# A helical minibinder against phosphoribosylaminoimidazole-succinocarboxamide synthase

The surface in question, on the bacterial enzyme phosphoribosylaminoimidazole-succinocarboxamide synthase, is mostly loop, with a few strand residues and a short stretch of helix. It mixes hydrophobic side chains with serines and charged groups. The binder has 73 residues, and its mutations fall in helices 1 and 2. Every structure and binding outcome described here is computed rather than measured.

Target sequence: MAPNHGALLYEGKAKRVYYTDNSDEFLVHFKNDATAFNAKKHAQLEGKGSLNCEISTEIFKLLERNGIATHFLNLEDDCWMLVQRVDVIPIEIVIRNIASGSLCKQTPIAPGTELSRPLMDLYLKDDVLEDPLLTEERIDLLNLLSSSQRKEIQRLSLRVNDCLKEFMKGLDLLLVDFKLEMGFNGSGQLLIADEISPDSCRIWDLKTNDQDDRILDKDRFRKDLGGVLEGYSEILRRIKAFNS

Starting binder sequence: SSVKALKLRYLAYRMRMHVKEIEQLYNIYISLVESGKFTPEQIKEMKAVLRLIRDAIKRLIRLIRQYQAVAAQ

The two are predicted to dock like this:
Amino acid sequence: MAPNHGALLYEGKAKRVYYTDNSDEFLVHFKNDATAFNAKKHAQLEGKGSLNCEISTEIFKLLERNGIATHFLNLEDDCWMLVQRVDVIPIEIVIRNIASGSLCKQTPIAPGTELSRPLMDLYLKDDVLEDPLLTEERIDLLNLLSSSQRKEIQRLSLRVNDCLKEFMKGLDLLLVDFKLEMGFNGSGQLLIADEISPDSCRIWDLKTNDQDDRILDKDRFRKDLGGVLEGYSEILRRIKAFNS
Amino acid sequence: SSVKALKLRYLAYRMRMHVKEIEQLYNIYISLVESGKFTPEQIKEMKAVLRLIRDAIKRLIRLIRQYQAVAAQ
């Protein structure tokens, strides 16, 4: 049941963001839309929004229990989340533990190679430019972050990675890589924003060695493997069993 | 200094984002006015949007003051 919400602030590929009566809070509606390849591939997957919303809720709660501040305030319904307002940094942060995705398209590293240390890639959030990779010098050139903010983002991202890797391992899941978005609240505190879900992570099942069957995340949609919602549901099932 | 210039550029970016929000809220308000119905429910909605505009302007003013403080250093 949809909560009472204000005017629409923004509609993206997978979410709608609404004002509330409190100008420092937003309501986020998680849609059933699945998109890939700059929205060239699209489908409606009944139940996807609620799976991502509930998974993101559990992960935000985990991060908060481990002293990592997030924008999460409350789960209002299975596909509606109340969050703090943040000034979103126009950078996507990708943390990689195992080589996959664009890393393997842009380097000679074979997919599935375990990295000796987590790799942090930064991308400019720009749909026209298709989110190009940023270097430190390009961040400086574009005035996106101060040096101290960049260091804070790196430290926080690596802490999130450590927390999520350990959590996923306890669920017999391998965290391959994931995307973060961050922003600053009104008091200047850096918060994890957006979502952490199978739409934004690559998560492989450790209970199987089959290269296709182990995929439980949005790569099933990207690769036309079927069973997208079954993969998402299995992740949520393990999270709930662990928390019980 | 180069640190000062970077701080000012980032503050200007944030100010532009708040200006965009104010513009969007203004367009919502104007859409309500153009409906012309002005029922008590619509007046309540119009007041809520005006409150959001007020708060966005307050945020922008705070950013302008931060910009001025950094620029004066």

## Charged and polar positions along the helices

The first design, R14H, replaces a long, positive side chain in helix 1 with a shorter, mostly neutral ring. The starting binder cannot be placed reliably on the target, so its residues have no assignable contacts. The variant is about level with the start in predicted affinity. Its placement is also uncertain, and R14 stays.

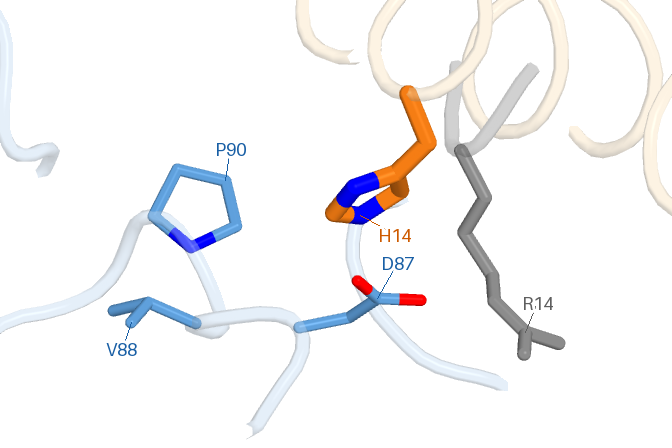
Binder mutation R14H near target D87, V88 and P90, with the old side chain gray, the new one orange and target residues blue. Each close-up shows one of several predicted models, with close polar atoms joined by dashes; the description keeps to bonds found in a majority of the models.

E21M exchanges a helix 1 carboxylate for a flexible, nonpolar side chain. In this mutant, predicted target binding is diminished. It has no dependable pose, so a need for charge or hydrogen bonding here is only a possibility.

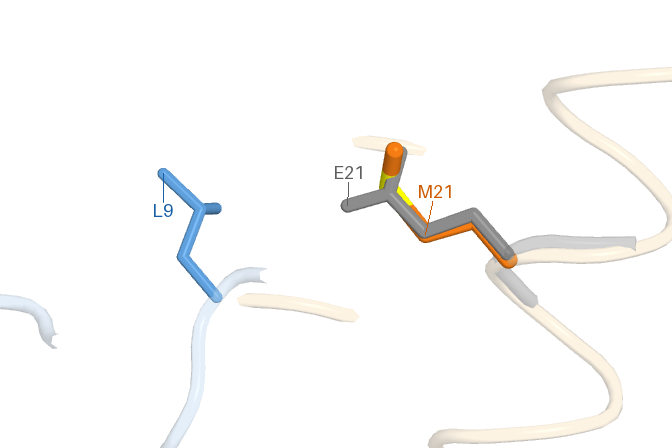
E21M near target L9, with the old binder laid onto the new pose.

D55G removes an acidic side chain from helix 2. Modelled target engagement is reduced relative to the running best, and the placement remains unresolved. Glycine offers no side-chain hydrogen bond and tends to loosen helices, and either could contribute.

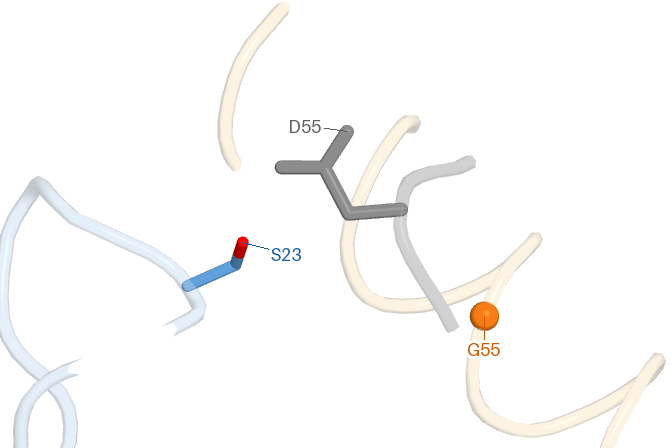
D55G near target S23.

Back in helix 1, H18N trades an imidazole ring for a smaller amide. The variant shows a loss in predicted affinity. There are no trustworthy contacts to explain it, and the start remains the running best.

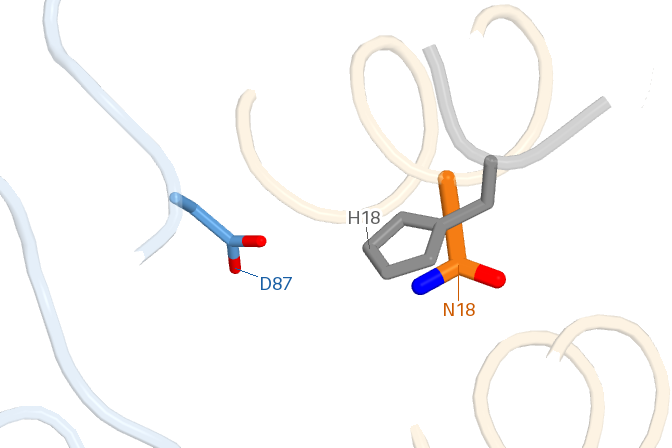
H18N near target D87.

## The binder's N-terminus and a charge on helix 2

V3E puts a carboxylate in the first turn of helix 1, replacing a valine with no known partner. Predicted target binding is enhanced, and this mutant becomes the running best. The binder now adopts a credible pose, with E3 just reaching target S146, S147 and S148. Serine hydroxyls are good partners for a carboxylate, and negative charge suits a helix N-terminus, so both the interface and the fold may benefit.

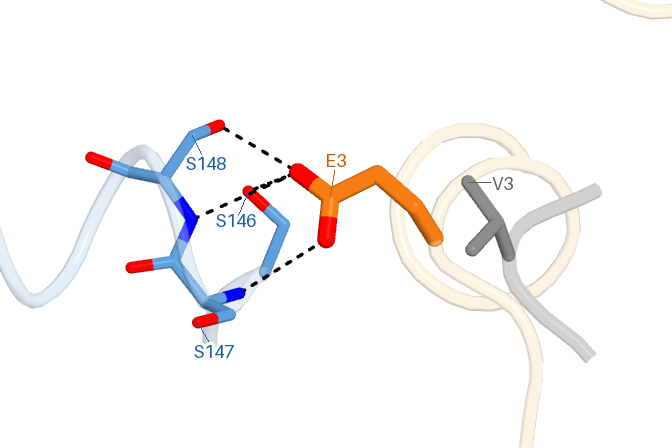
V3E near target S146, S147 and S148.

R59T shortens a helix 2 arginine that hydrogen-bonds to target S23 and forms a salt bridge with target D24. It also lies against target R85, despite their like charges. Computed engagement falls far below the running best. The threonine variant has no reliable placement, which suggests that reaching S23 and D24 is worth more than any repulsion from R85 costs.

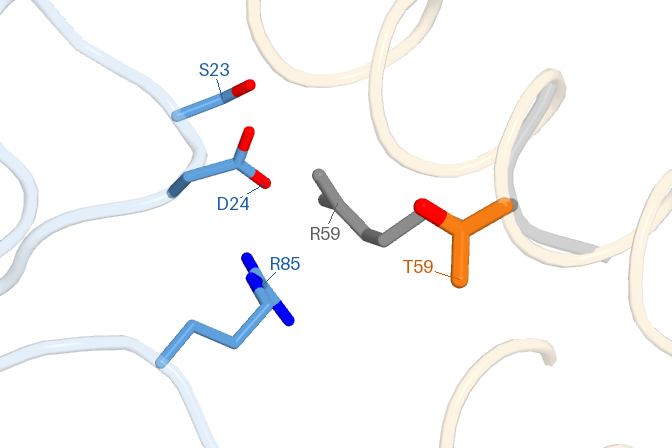
R59T near target S23, D24 and R85, with the variant laid onto the earlier design's pose.

E3P replaces the glutamate that brushes target S146, S147 and S148 with a rigid ring. The result is a loss in predicted affinity, and the pose again becomes uncertain. Proline is often tolerated in the first turn of a helix, but like valine it has no polar side chain for the serines, a plausible reason why both trail glutamate.

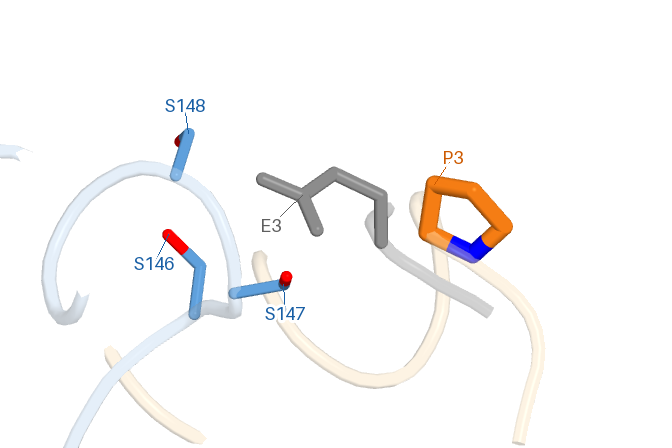
E3P near target S146, S147 and S148.

## The target loop at N143

R9N swaps an arginine for a short, neutral amide in helix 1, where binder R9 rests against target N143 and hydrogen-bonds to it. Predicted binding is roughly preserved. Asparagine makes the same kinds of contact, so arginine's charge and length seem dispensable. The running best still carries V3E alone.

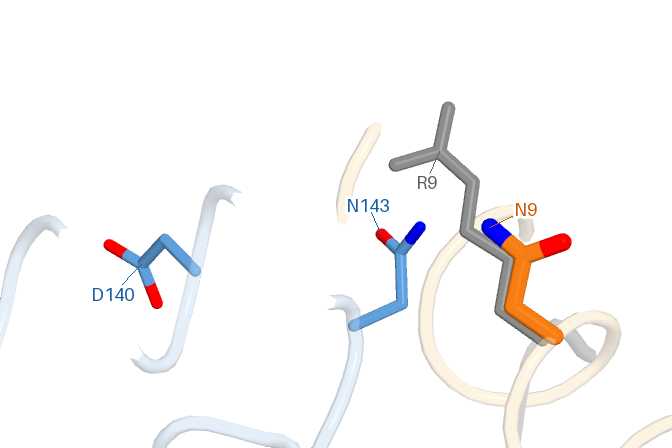
R9N near target D140 and N143.

## Helix 1 across from target L9 and D87

Q24H introduces a ring where the binder's glutamine only grazes target L9. Modelled engagement improves on the running best, and the mutation is carried forward with V3E. H24 packs against L9 and hydrogen-bonds to the backbone of target L8. Imidazole probably suits this spot because it offers both a flat face for the leucine and a polar nitrogen for the main chain.

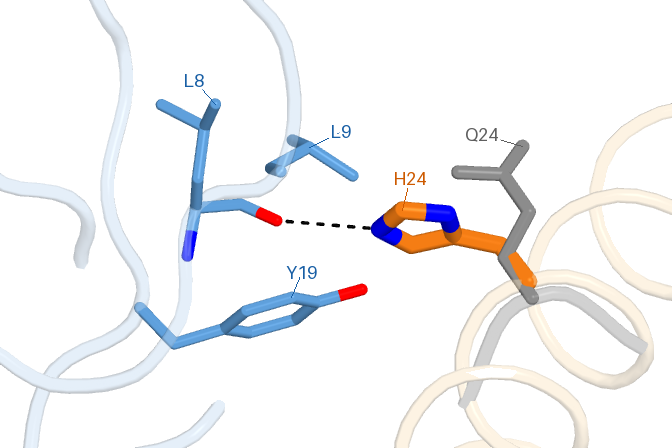
Q24H near target L8, L9 and Y19.

H24I puts a purely hydrophobic side chain in place of that histidine, with its bond to target L8 and packing against L9. The variant loses predicted affinity. Isoleucine makes no hydrogen bond and, like glutamine, has only marginal contact with L9. A neighboring leucine is apparently not enough to make any hydrophobic residue fit.

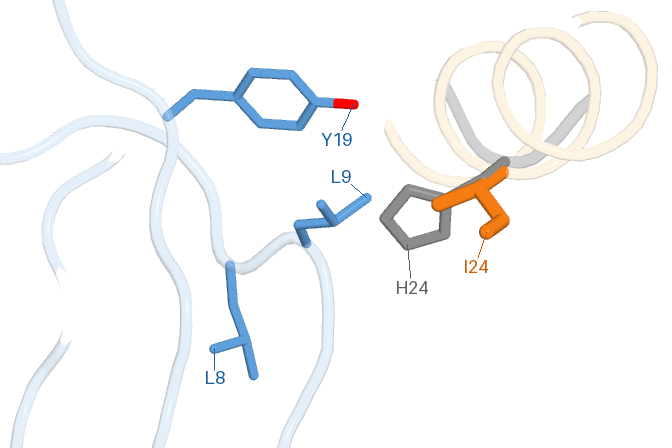
H24I near target L8, L9 and Y19.

H18Y enlarges a binder ring that sits against target D87 and hydrogen-bonds to it. In this mutant, computed binding is diminished. Tyrosine keeps both interactions, but elsewhere binder E3 loses a hydrogen bond to target S148, and binder L6 no longer packs against target S146. The larger ring may shift the helix. Since asparagine also fared worse, histidine's intermediate size may be the closest fit.

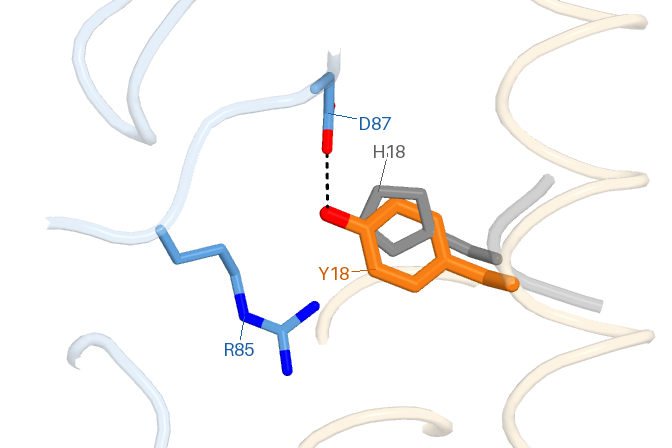
H18Y near target R85 and D87.

I28Y places an aromatic ring farther along helix 1, where isoleucine lightly touches target A7 and L8. Expected engagement is reduced relative to the running best. Tyrosine does settle against A7, so the contacts do not readily explain the loss. V3E/Q24H remains the running best.

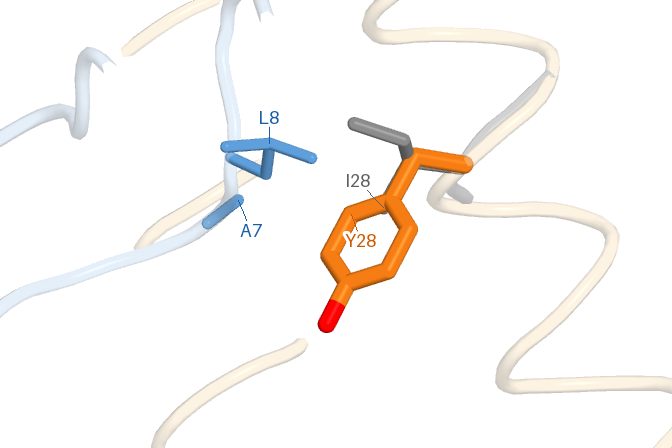
I28Y near target A7 and L8.

## Helix 1 across from target N143 to S146

L6G removes the binder leucine that leans on target S146. The variant gains predicted affinity, making V3E/L6G/Q24H the running best. G6 only skims target N143, L145 and S146, but other contacts change. Binder E3 now packs against S146, while binder Y10 meets target I89 and hydrogen-bonds to the backbone of target D87. Binder R9 loses its hydrogen bond to N143. A reasonable inference is that leucine's bulk keeps the helix from seating well.

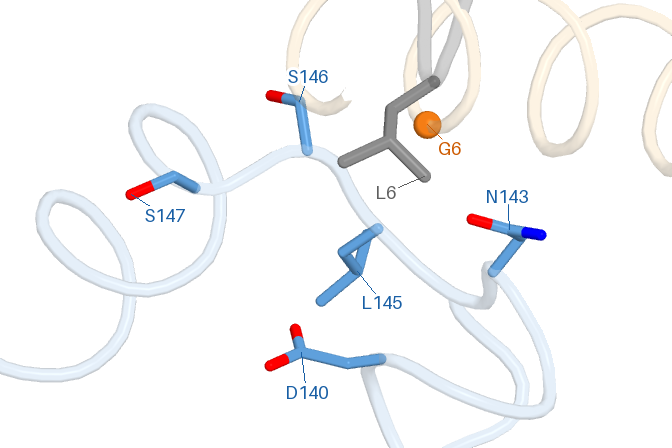
L6G near target D140, N143, L145, S146 and S147.

One turn along, R9G removes the arginine that still rests against target N143. Predicted binding is greatly enhanced, and the mutation joins the running best. G9 scarcely contacts N143, and no new interaction accounts for the size of the gain. Perhaps this loop needs clearance that neither arginine nor asparagine gives, although asparagine was tried only with binder L6 still present.

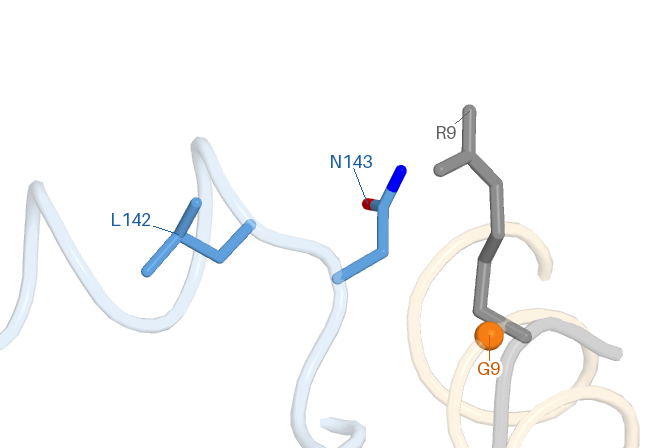
R9G near target L142 and N143.

## Helix 2 across from target Y19

L52N substitutes a polar amide for a binder leucine that packs against target Y19 and S23. Modelled engagement is comparable to the running best, so L52 stays. Asparagine retains only the Y19 contact, while binder R59 gains hydrogen bonds to the side chain and backbone of S23, and binder H18 gains packing against target D87. These changes may offset one another.

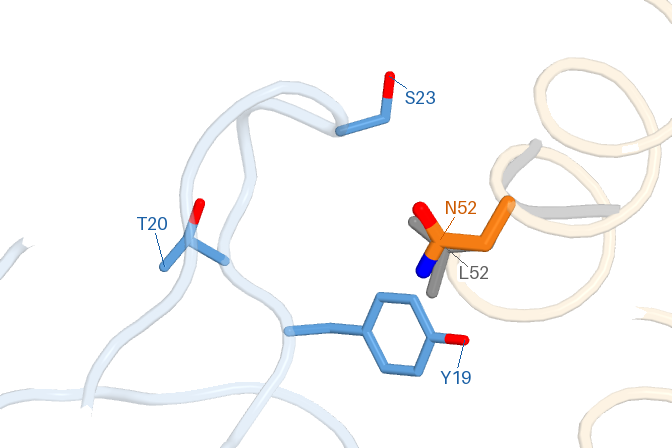
L52N near target Y19, T20 and S23.

## The whole interface

The best design overall is V3E/L6G/R9G/Q24H. It is predicted to bind far better than the start, and its interface is modelled with confidence.

Final binder sequence: SSEKAGKLGYLAYRMRMHVKEIEHLYNIYISLVESGKFTPEQIKEMKAVLRLIRDAIKRLIRLIRQYQAVAAQ

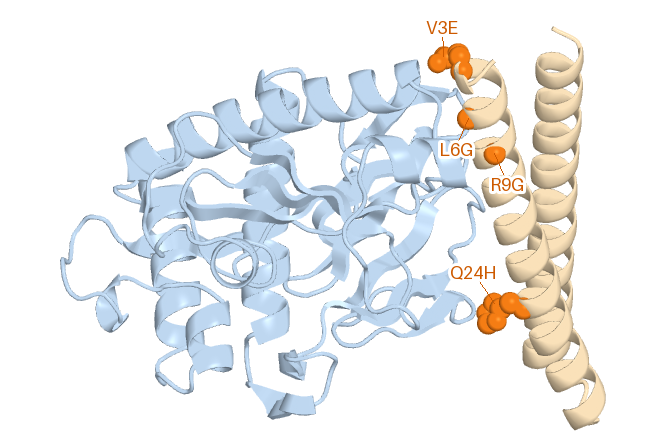
The final complex, with the target pale blue, the binder pale orange and the side chains that differ from the start as orange spheres.

The predictions favor a polar anchor toward each end of helix 1. At binder position 3, glutamate hydrogen-bonds to the target S146 and S148 side chains and to the backbone of S147 and S148. At position 24, histidine lies against target L9 and bonds to the backbone of L8 and L9. Positions 6 and 9 favor glycine despite its usual cost to a helix, probably because it leaves room for the target loop around N143.

In the middle of the modelled interface, aromatic rings cover hydrophobic surface. Binder Y10 contacts target I89, P90, L145 and F184, and binder Y13 also covers P90, though neither tyrosine was varied. Opposite charges pair up nearby: binder R14 with target D87, and binder E21 with target R85. E21 also hydrogen-bonds to target Y19, against which binder L25 and L52 pack. On helix 2, D55 hydrogen-bonds to target S23 and R59 forms a salt bridge with target D24.

The predictions therefore favor keeping acids at binder positions 21 and 55, histidine at 18 and especially arginine at 59, while 14 and 52 each tolerate the one substitution tried. They disfavor the nonpolar residues tried at 3, 21 and 24, tyrosine at 18 or 28, and glycine at 55. Trimming a side chain appears to help opposite the target's N143 loop, and to hurt where it takes away a polar partner of target S23 or D24.